The starting design was a 121-residue nanobody set against a helix and neighbouring loop of a universal stress protein from Alphaproteobacteria. All structures and outcomes here were computed, and none was measured.

Target: MADQQNHIPGKITYLVSVDESDDCRVAMRMAALRARNTGGQVVLLYVIEPASFQHWGAVSEVMVEERRQEAEERLQTLAAEVHDYADIRPVLFVEEGSKLEQILKLIDNEPDIHAMVLGCAPEGKGSNDLVQELSNELTKRLRIPLLIVPGNLTDEQIKNLT

Starting nanobody: QVQLVESGGRLVQTGGSLRLSCAASGDIFSIYLLGWFRQAPGKEREFVAAIRGKDDSTYYADSVAGRFTISRDNAKNTVALQMNSLKPEDTAIYYCAAKVKEAPGKYKDYWGQGTQVTVSS

Predicted starting complex, target first:
């Protein structure tokens, strides 16, 4: 891994995992403003989890392709929001597999990713499974810090924290 | 919400034919896939055939290809499984299933109650 060759001190590349829900927007906006303030970058990763349709036999290949097209459209929408919010053109990835494994793989393969931002759902308002899974990896495979933020922050609060 | 009701299961002889039918009701315009699964005693439920809501493309498990035909009547929101050259190993409870697209990237499977097919030697 050649992770020391391309780092510019003070410029931080933030990874955000995104999906079709609105829950990813607080983490995305936090990452975008922190990256803008340091001249850094945002990486958006959409993971397609094919396990939910692999039981449908021969049709699964068609389903994966359609899911990829939907993911790409979603990423273009979110990239436009990052650009509008922070004047950054993010780097976009679509991967297939389990979300945890694809996040860890991307971090291993992209030495420029220096931190990951995760939104934490308010009590009773959603799942924090990914936050828990990635936190468990801190002593194992994870080589970058996690910035875990409350998922209910307002835009003003996000600006005050960046 | 989608409701699925199967019919047509019965006892048939080896080499015989049987047609199963499934009526879909509820939010039928969100159906992405409609199809059939089966479960023999002591085995896991397995895929049999599917028809795609968008373009009526059909897909079959290798074990039934060439013997079974899935078809859909879009006007009546029914799917049928024509089963020819039946074998004792086709004996199972046959379930109608629908995969519904509830939102972009969000899918849910719905299942009927099942209909018993028994193929005697």
């Amino acid at each position: 891994m050649a992770d020391q060759q391309n780092h510019i001190p003070g410029k931080i590349t933030y990874l955000v995992s995104v999906d079709e829900s609105d829950d990813c927007r607080v983490a995305m906006r936090m990452a975008a403003l922190r990256a803008r303030n340091t001249g850094g970058q945002v990486v958006l990763l959409y993971v397609i989890e094919p396990a939910s349709f692999q039981h449908w036999g021969a049709v699964s290949e068609v389903m994966v392709e359609e899911r990829r097209q939907e993911a790409e459209e979603r990423l273009q929408t979110l990239a436009a929001e990052v650009h509008d919010y922070a004047d950054i053109r993010p780097v976009l990835f679509v991967e297939e597999g389990s979300k945890l494994e694809q996040i860890l793989k991307l971090i291993d393969n992209e030495p420029d990713i220096h931190a990951m931002v995760l939104g934490c759902a308010p009590e009773g308002k959603g799942s924090n499974d990914l936050v828990q899974e990635l936190s468990n990896e801190l002593t194992k495979r994870l080589r970058i810090p996690l910035l875990i933020v409350p998922g209910n922050l307002t835009d003003e609060q996000i600006k005050n924290l960046t | 919400q989608v409701q699925l009701v199967e019919s047509g299961g019965r006892l048939v002889q080896t080499g015989g034919s049987l047609r199963l039918s499934c009526a879909a009701s509820g939010d039928i315009f969100s159906i992405y896939l409609l199809g059939w699964f089966r479960q023999a005693p002591g085995k896991e439920r397995e895929f049999v055939a599917a028809i795609r809501g968008k373009d009526d493309s059909t897909y079959y498990a290798d074990s039934v290809a060439g013997r079974f035909t899935i078809s859909r009547d879009n006007a009546k929101n029914t799917v049928a499984l024509q089963m020819n050259s039946l074998k004792p190993e086709d004996t199972a409870i046959y379930y109608c299933a629908a995969k519904v697209k509830e939102a972009p990237g969000k899918y849910k499977d719905y299942w009927g109650q099942g209909t018993q097919v028994t193929v005697s030697s």

Numbering is sequential along each chain, with no antibody scheme. Target W56 sat among binder L33, F37, F47, A50, A97, K99 and D109. Along the helix, binder Y59 lay against target A58, V59 and V62, while binder R52 and K101 formed salt bridges with target E66 and E70, respectively.

## Mutant 1: L33E

Following L33E in CDR1, predicted binding was greatly reduced. The leucine had rested against target W56, V59 and M63, and the mutant had no reliable docked position. A carboxylate probably paid heavily for shedding water on that hydrophobic patch.

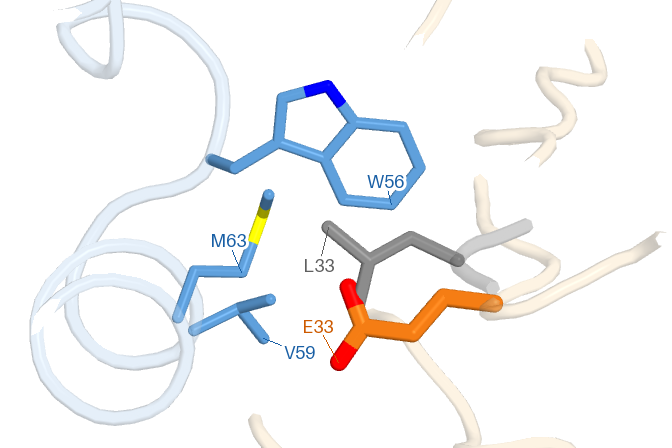
L33E with target W56, V59 and M63, showing the old side chain in gray, the new in orange and target residues in blue. Throughout, dashed lines are the polar contacts of just the one model drawn; the discussion ignores those that don't recur across predictions.

## Mutant 2: Y32R and K99D

The binder with Y32R in CDR1 and K99D in CDR3 was a stronger predicted hit and became the running best. Y32 had touched target M63 and hydrogen-bonded to E66, whereas R32 formed salt bridges with E66 and E70. D99 gave up the lysine's contacts with target S52 and F53, kept W56 and M63, and paired with R67. Binder Y107 also gained a hydrogen bond to target E70. Both new charges complemented the helix, though their contributions could not be separated.

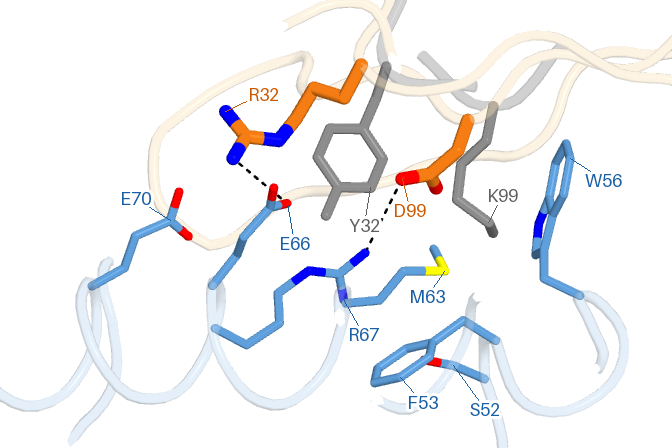
Y32R and K99D with target W56, M63, E66, R67 and E70.

## Mutant 3: L33R and Y107K

With L33R and Y107K, the binder was predicted to hold the target far less firmly, and its placement became uncertain. Arginine put a charge on the hydrophobic patch, while lysine replaced a CDR3 ring that had lain against target R67 and hydrogen-bonded to E70. Either could have been responsible.

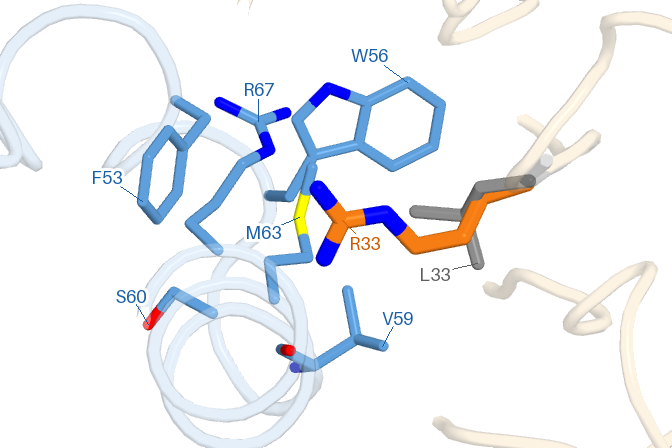
L33R, laid onto the earlier design's pose, with target W56, V59, M63 and R67.

## Mutant 4: Y107F and D109L

The binder bearing Y107F and D109L in CDR3 was expected to stick worse than the running best. F107 still met target R67 but lacked the hydroxyl for E70. L109 touched target W56 without the aspartate's hydrogen bonds to H55 and W56. Nonpolar contact apparently did not repay the combined polar losses.

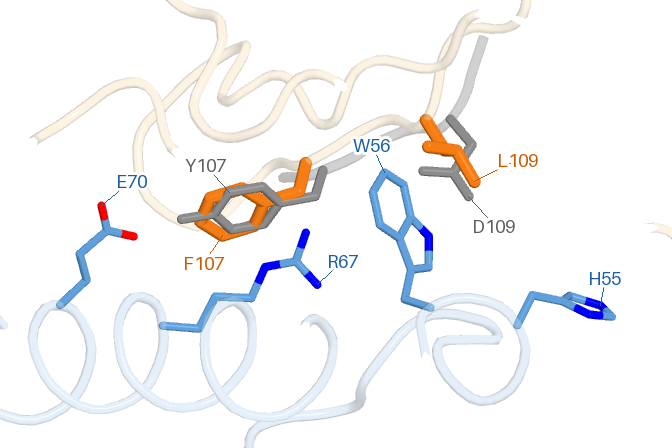
Y107F and D109L with target H55, W56, R67 and E70.

## Mutant 5: L33D

Following L33D, the modelled complex was less stable. The short aspartate only grazed target W56 and M63 and missed V59, so lost hydrophobic packing was a plausible cause. Nearby contacts shifted too, with binder F37 and D109 leaving target H55 for Q54 and S52, respectively.

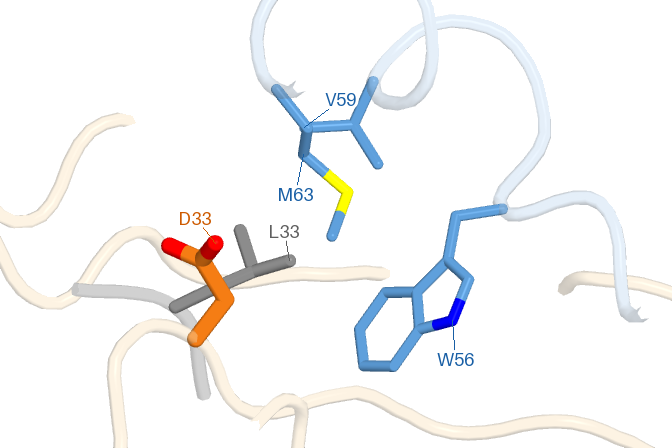
L33D with target W56, V59 and M63.

## Mutant 6: K101R

Following K101R in CDR3, predicted binding was essentially unaltered, and the substitution was not kept. Arginine made the same salt bridge to target E70 as lysine, suggesting that either positive side chain served.

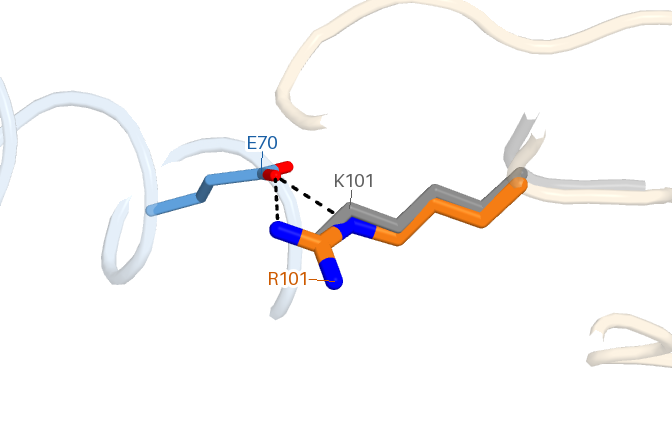
K101R with target E70.

## Mutant 7: A98S

The binder with A98S in CDR3 was a comparable predicted hit, leaving the running best unchanged. Both small side chains merely brushed target W56, and the hydroxyl found no new target partner.

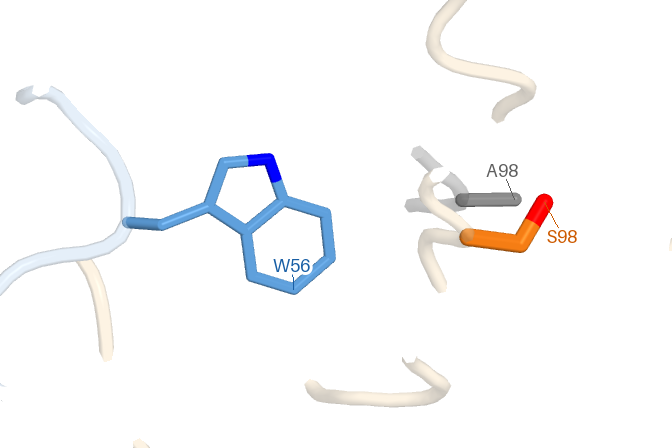
A98S with target W56.

## Mutant 8: R32Y and A97Y

With R32Y and A97Y, the binder's predicted hold was far weaker, and no convincing complex emerged. The reversion removed the charge that had paired with target E66 and E70. Since the starting design had docked with Y32, I suspected crowding where the small A97 of CDR3 had met target W56, but A97Y was not tested alone.

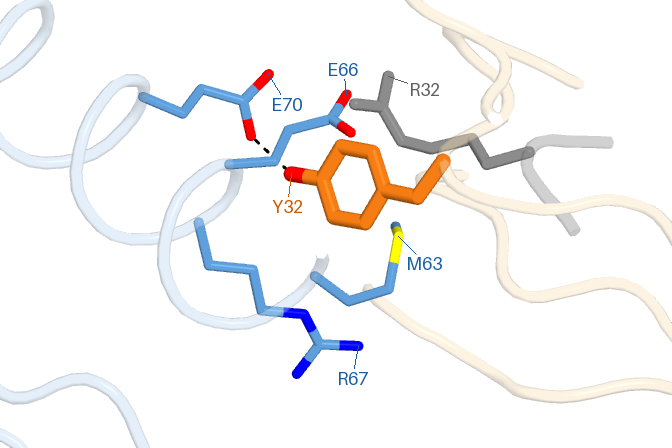
R32Y with target M63, E66, R67 and E70.

## Mutant 9: L33D, K101R and G105L

The binder bearing L33D, K101R and G105L was predicted to stick better and became the running best, carrying all three forward. In CDR3, G105 had hardly reached target E20 and Y46. L105 nestled against target Y46, E70, A71 and R74, and its backbone hydrogen-bonded to E70. R101 kept its salt bridge and also lay against E70, while D33 only skimmed the hydrophobic patch.

Alone, L33D had been unfavorable and K101R neutral. The new leucine packing was therefore the likeliest source of the gain, although the substitutions may have depended on one another.

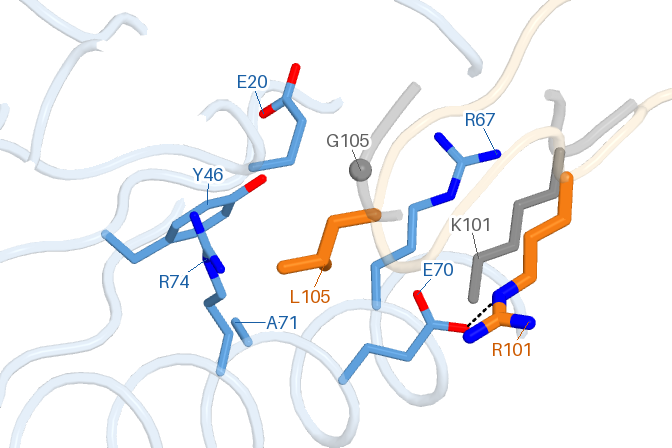
G105L and K101R with target Y46, E70, A71 and R74.

## Mutant 10: Y59F and D109F

Following Y59F in CDR2 and D109F, the computed complex was less stable. F59 added target V62 to the tyrosine's contacts with A58 and V59. F109 lay against target F53, H55 and W56 but could not make the aspartate's hydrogen bonds, a loss shared with D109L and a plausible cause.

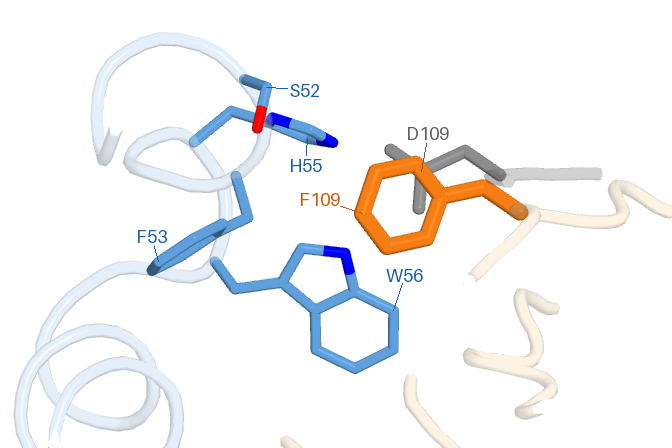
D109F with target F53, H55 and W56.

## Mutant 11: A98F

Following A98F, predicted binding was sharply reduced. The ring made no persistent target contact where alanine had brushed W56, and binder L105 lost its packing against target E70. These small changes hardly explained the drop; perhaps the bulk disturbed the base of CDR3.

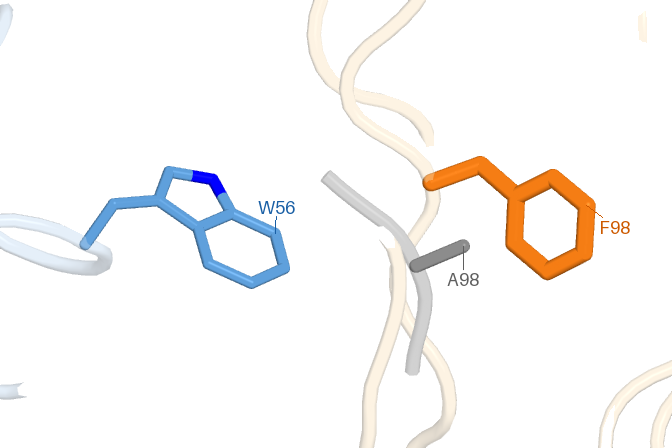
A98F with target W56.

## Mutant 12: A50T and A98D

The binder with A50T in CDR2 and A98D was a much weaker predicted hit. T50 kept target W56 and reached V59, which binder F47 lost, while D98 stayed at the fringe of W56. The contacts offered no clear explanation, though crowding at 50 or an unpaired charge at 98 was possible.

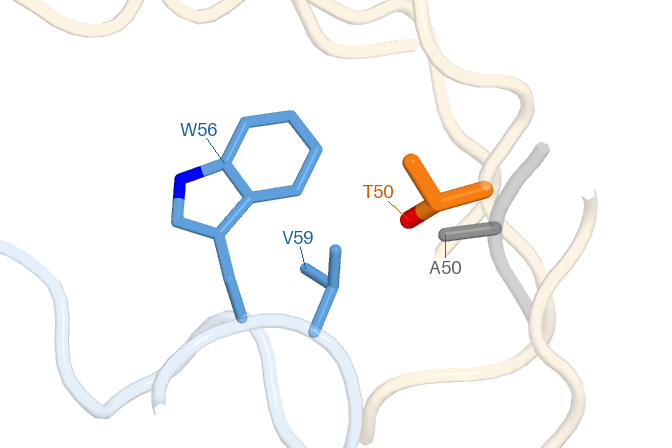
A50T with target W56 and V59.

## Mutant 13: D33W and D99P

With D33W and D99P, the modelled binder held the target far less firmly. W33 reached much further than aspartate, covering target V59, V62 and M63 and hydrogen-bonding to E66. P99, however, kept only target W56, losing M63 and the R67 salt bridge, and binder R101 lost its bridge to target E70. Proline may have distorted CDR3, or tryptophan may have displaced the helix.

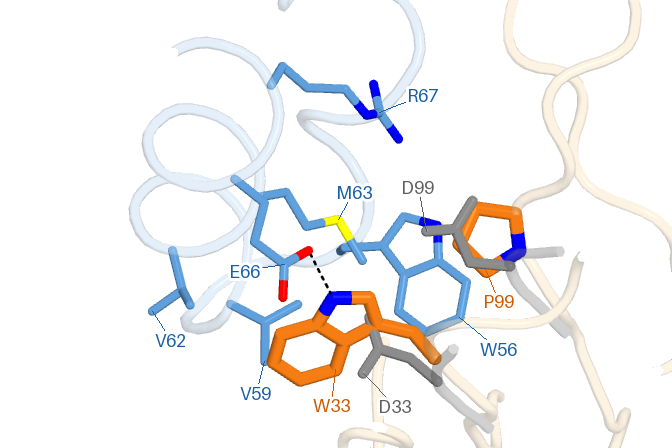
D33W and D99P with target W56, V59, V62, M63, E66 and R67.

## Mutant 14: Y59F

The binder bearing Y59F alone was predicted to stick better and became the running best. Without its hydroxyl, the ring touched target V62 as well as A58 and V59, presumably suiting that nonpolar surface. Binder P104 gained contact with target R74, while L105 lost packing against E70. This result also pointed to D109F as the liability in mutant 10.

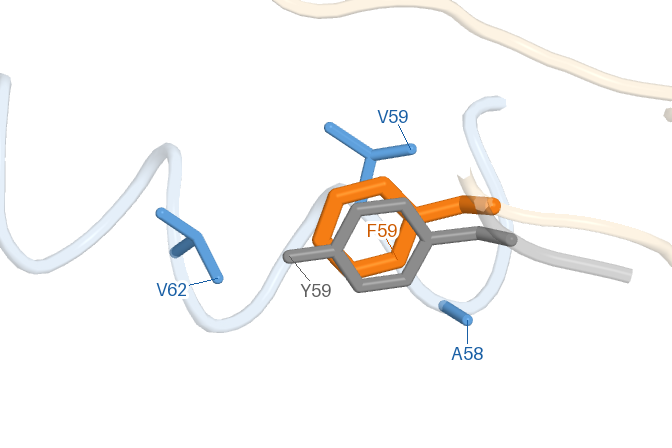
Y59F with target A58, V59 and V62.

## Mutant 15: G35Y and R52Y

Following G35Y in CDR1 and R52Y in CDR2, the predicted complex was far less stable, with no dependable arrangement. G35 had lain just within reach of target W56, where a ring may not have fitted. R52 had touched target V62 and formed a salt bridge with E66, which tyrosine could not reproduce.

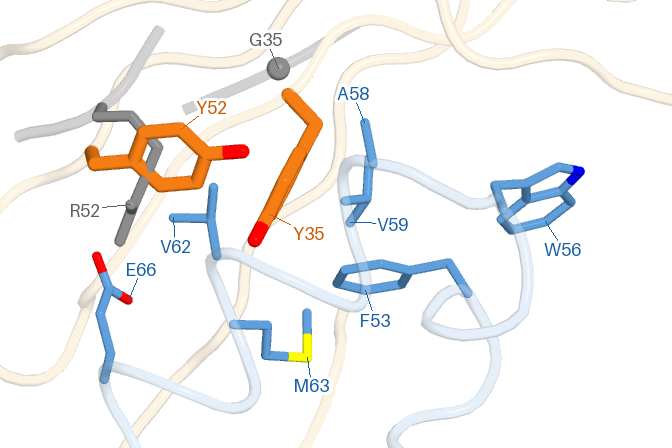
G35Y and R52Y with target W56, V62 and E66.

## Mutant 16: D109R

Following D109R, predicted binding was severely reduced, and the binder no longer docked convincingly. A long, positive hydrogen-bond donor had replaced the short carboxylate bonded to target H55 and W56. Together with the leucine and phenylalanine mutants, this suggested a need for a compact acceptor.

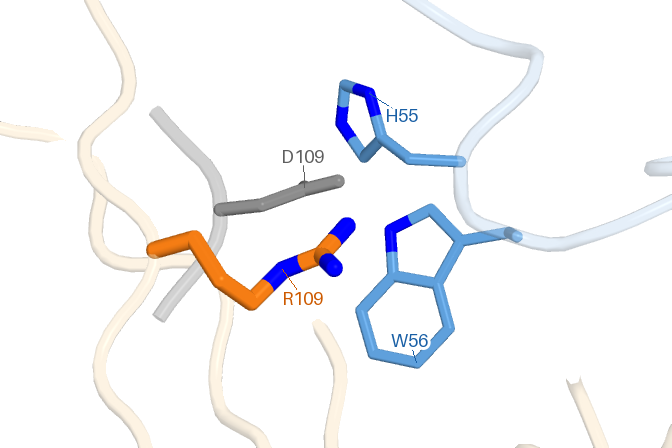
D109R with target H55 and W56.

## Mutant 17: K54R and Y107V

The binder with K54R in CDR2 and Y107V was a much weaker predicted hit. R54 formed a salt bridge with target E66, which lysine had scarcely reached. V107 still touched target R67 but lost the E70 hydrogen bond, and binder R101 and P104 lost packing against target E70 and R74, respectively. Losing the tyrosine plausibly loosened CDR3, though neither substitution was isolated.

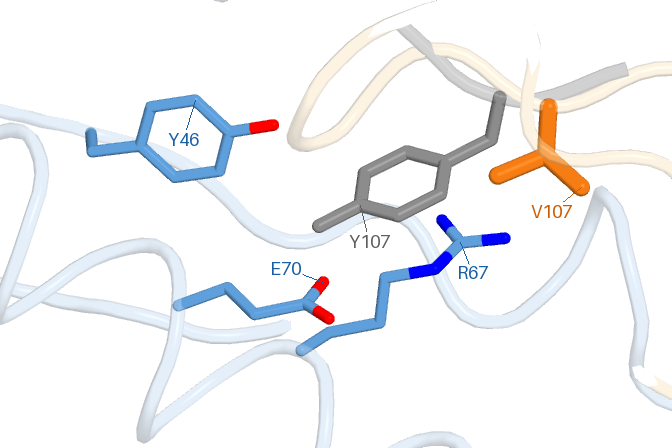
Y107V with target Y46, R67 and E70.

## What the target wants

The best design overall was mutant 14, carrying Y32R, L33D, Y59F, K99D, K101R and G105L. Its interface was confidently modelled, and its predicted binding was far better than the starting design's.

Final nanobody: QVQLVESGGRLVQTGGSLRLSCAASGDIFSIRDLGWFRQAPGKEREFVAAIRGKDDSTFYADSVAGRFTISRDNAKNTVALQMNSLKPEDTAIYYCAADVREAPLKYKDYWGQGTQVTVSS

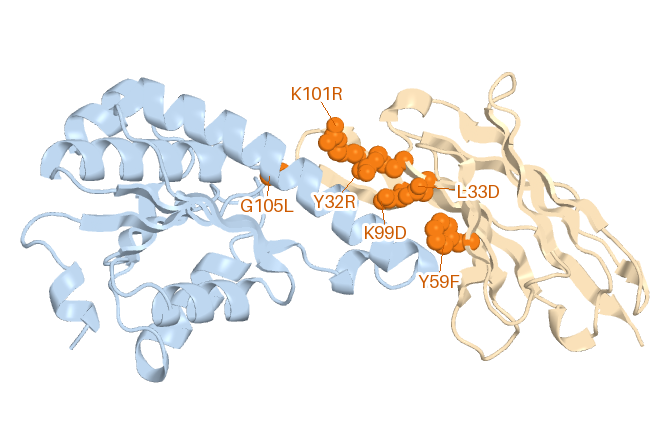
The final complex, with the target pale blue, the binder pale orange and side chains differing from the start as orange spheres.

The predictions favored enclosing target W56 with binder F37 and F47 and the small A50 and A97, while D109 hydrogen-bonded to target H55 and W56. Along the helix, they favored matched charges: binder R32, R52 and a basic residue at 101 facing target E66 and E70, and D99 facing R67. Binder Y107 supplied a ring for target R67 and a hydroxyl for E70. Nonpolar side chains suited the flanks, with binder F59 on target A58, V59 and V62, and L105 against Y46, A71 and R74.

Binder D33 was carried along without evidence that it helped. It sat near the like charge of target E66, and both acids tried alone at 33 fared worse than leucine. The predictions argued against long charged side chains there, bulk at 98 and replacing D109. Less certainly, since these changes came in pairs, they disfavored rings at 35 and 97, proline at 99, and giving up R52 or Y107.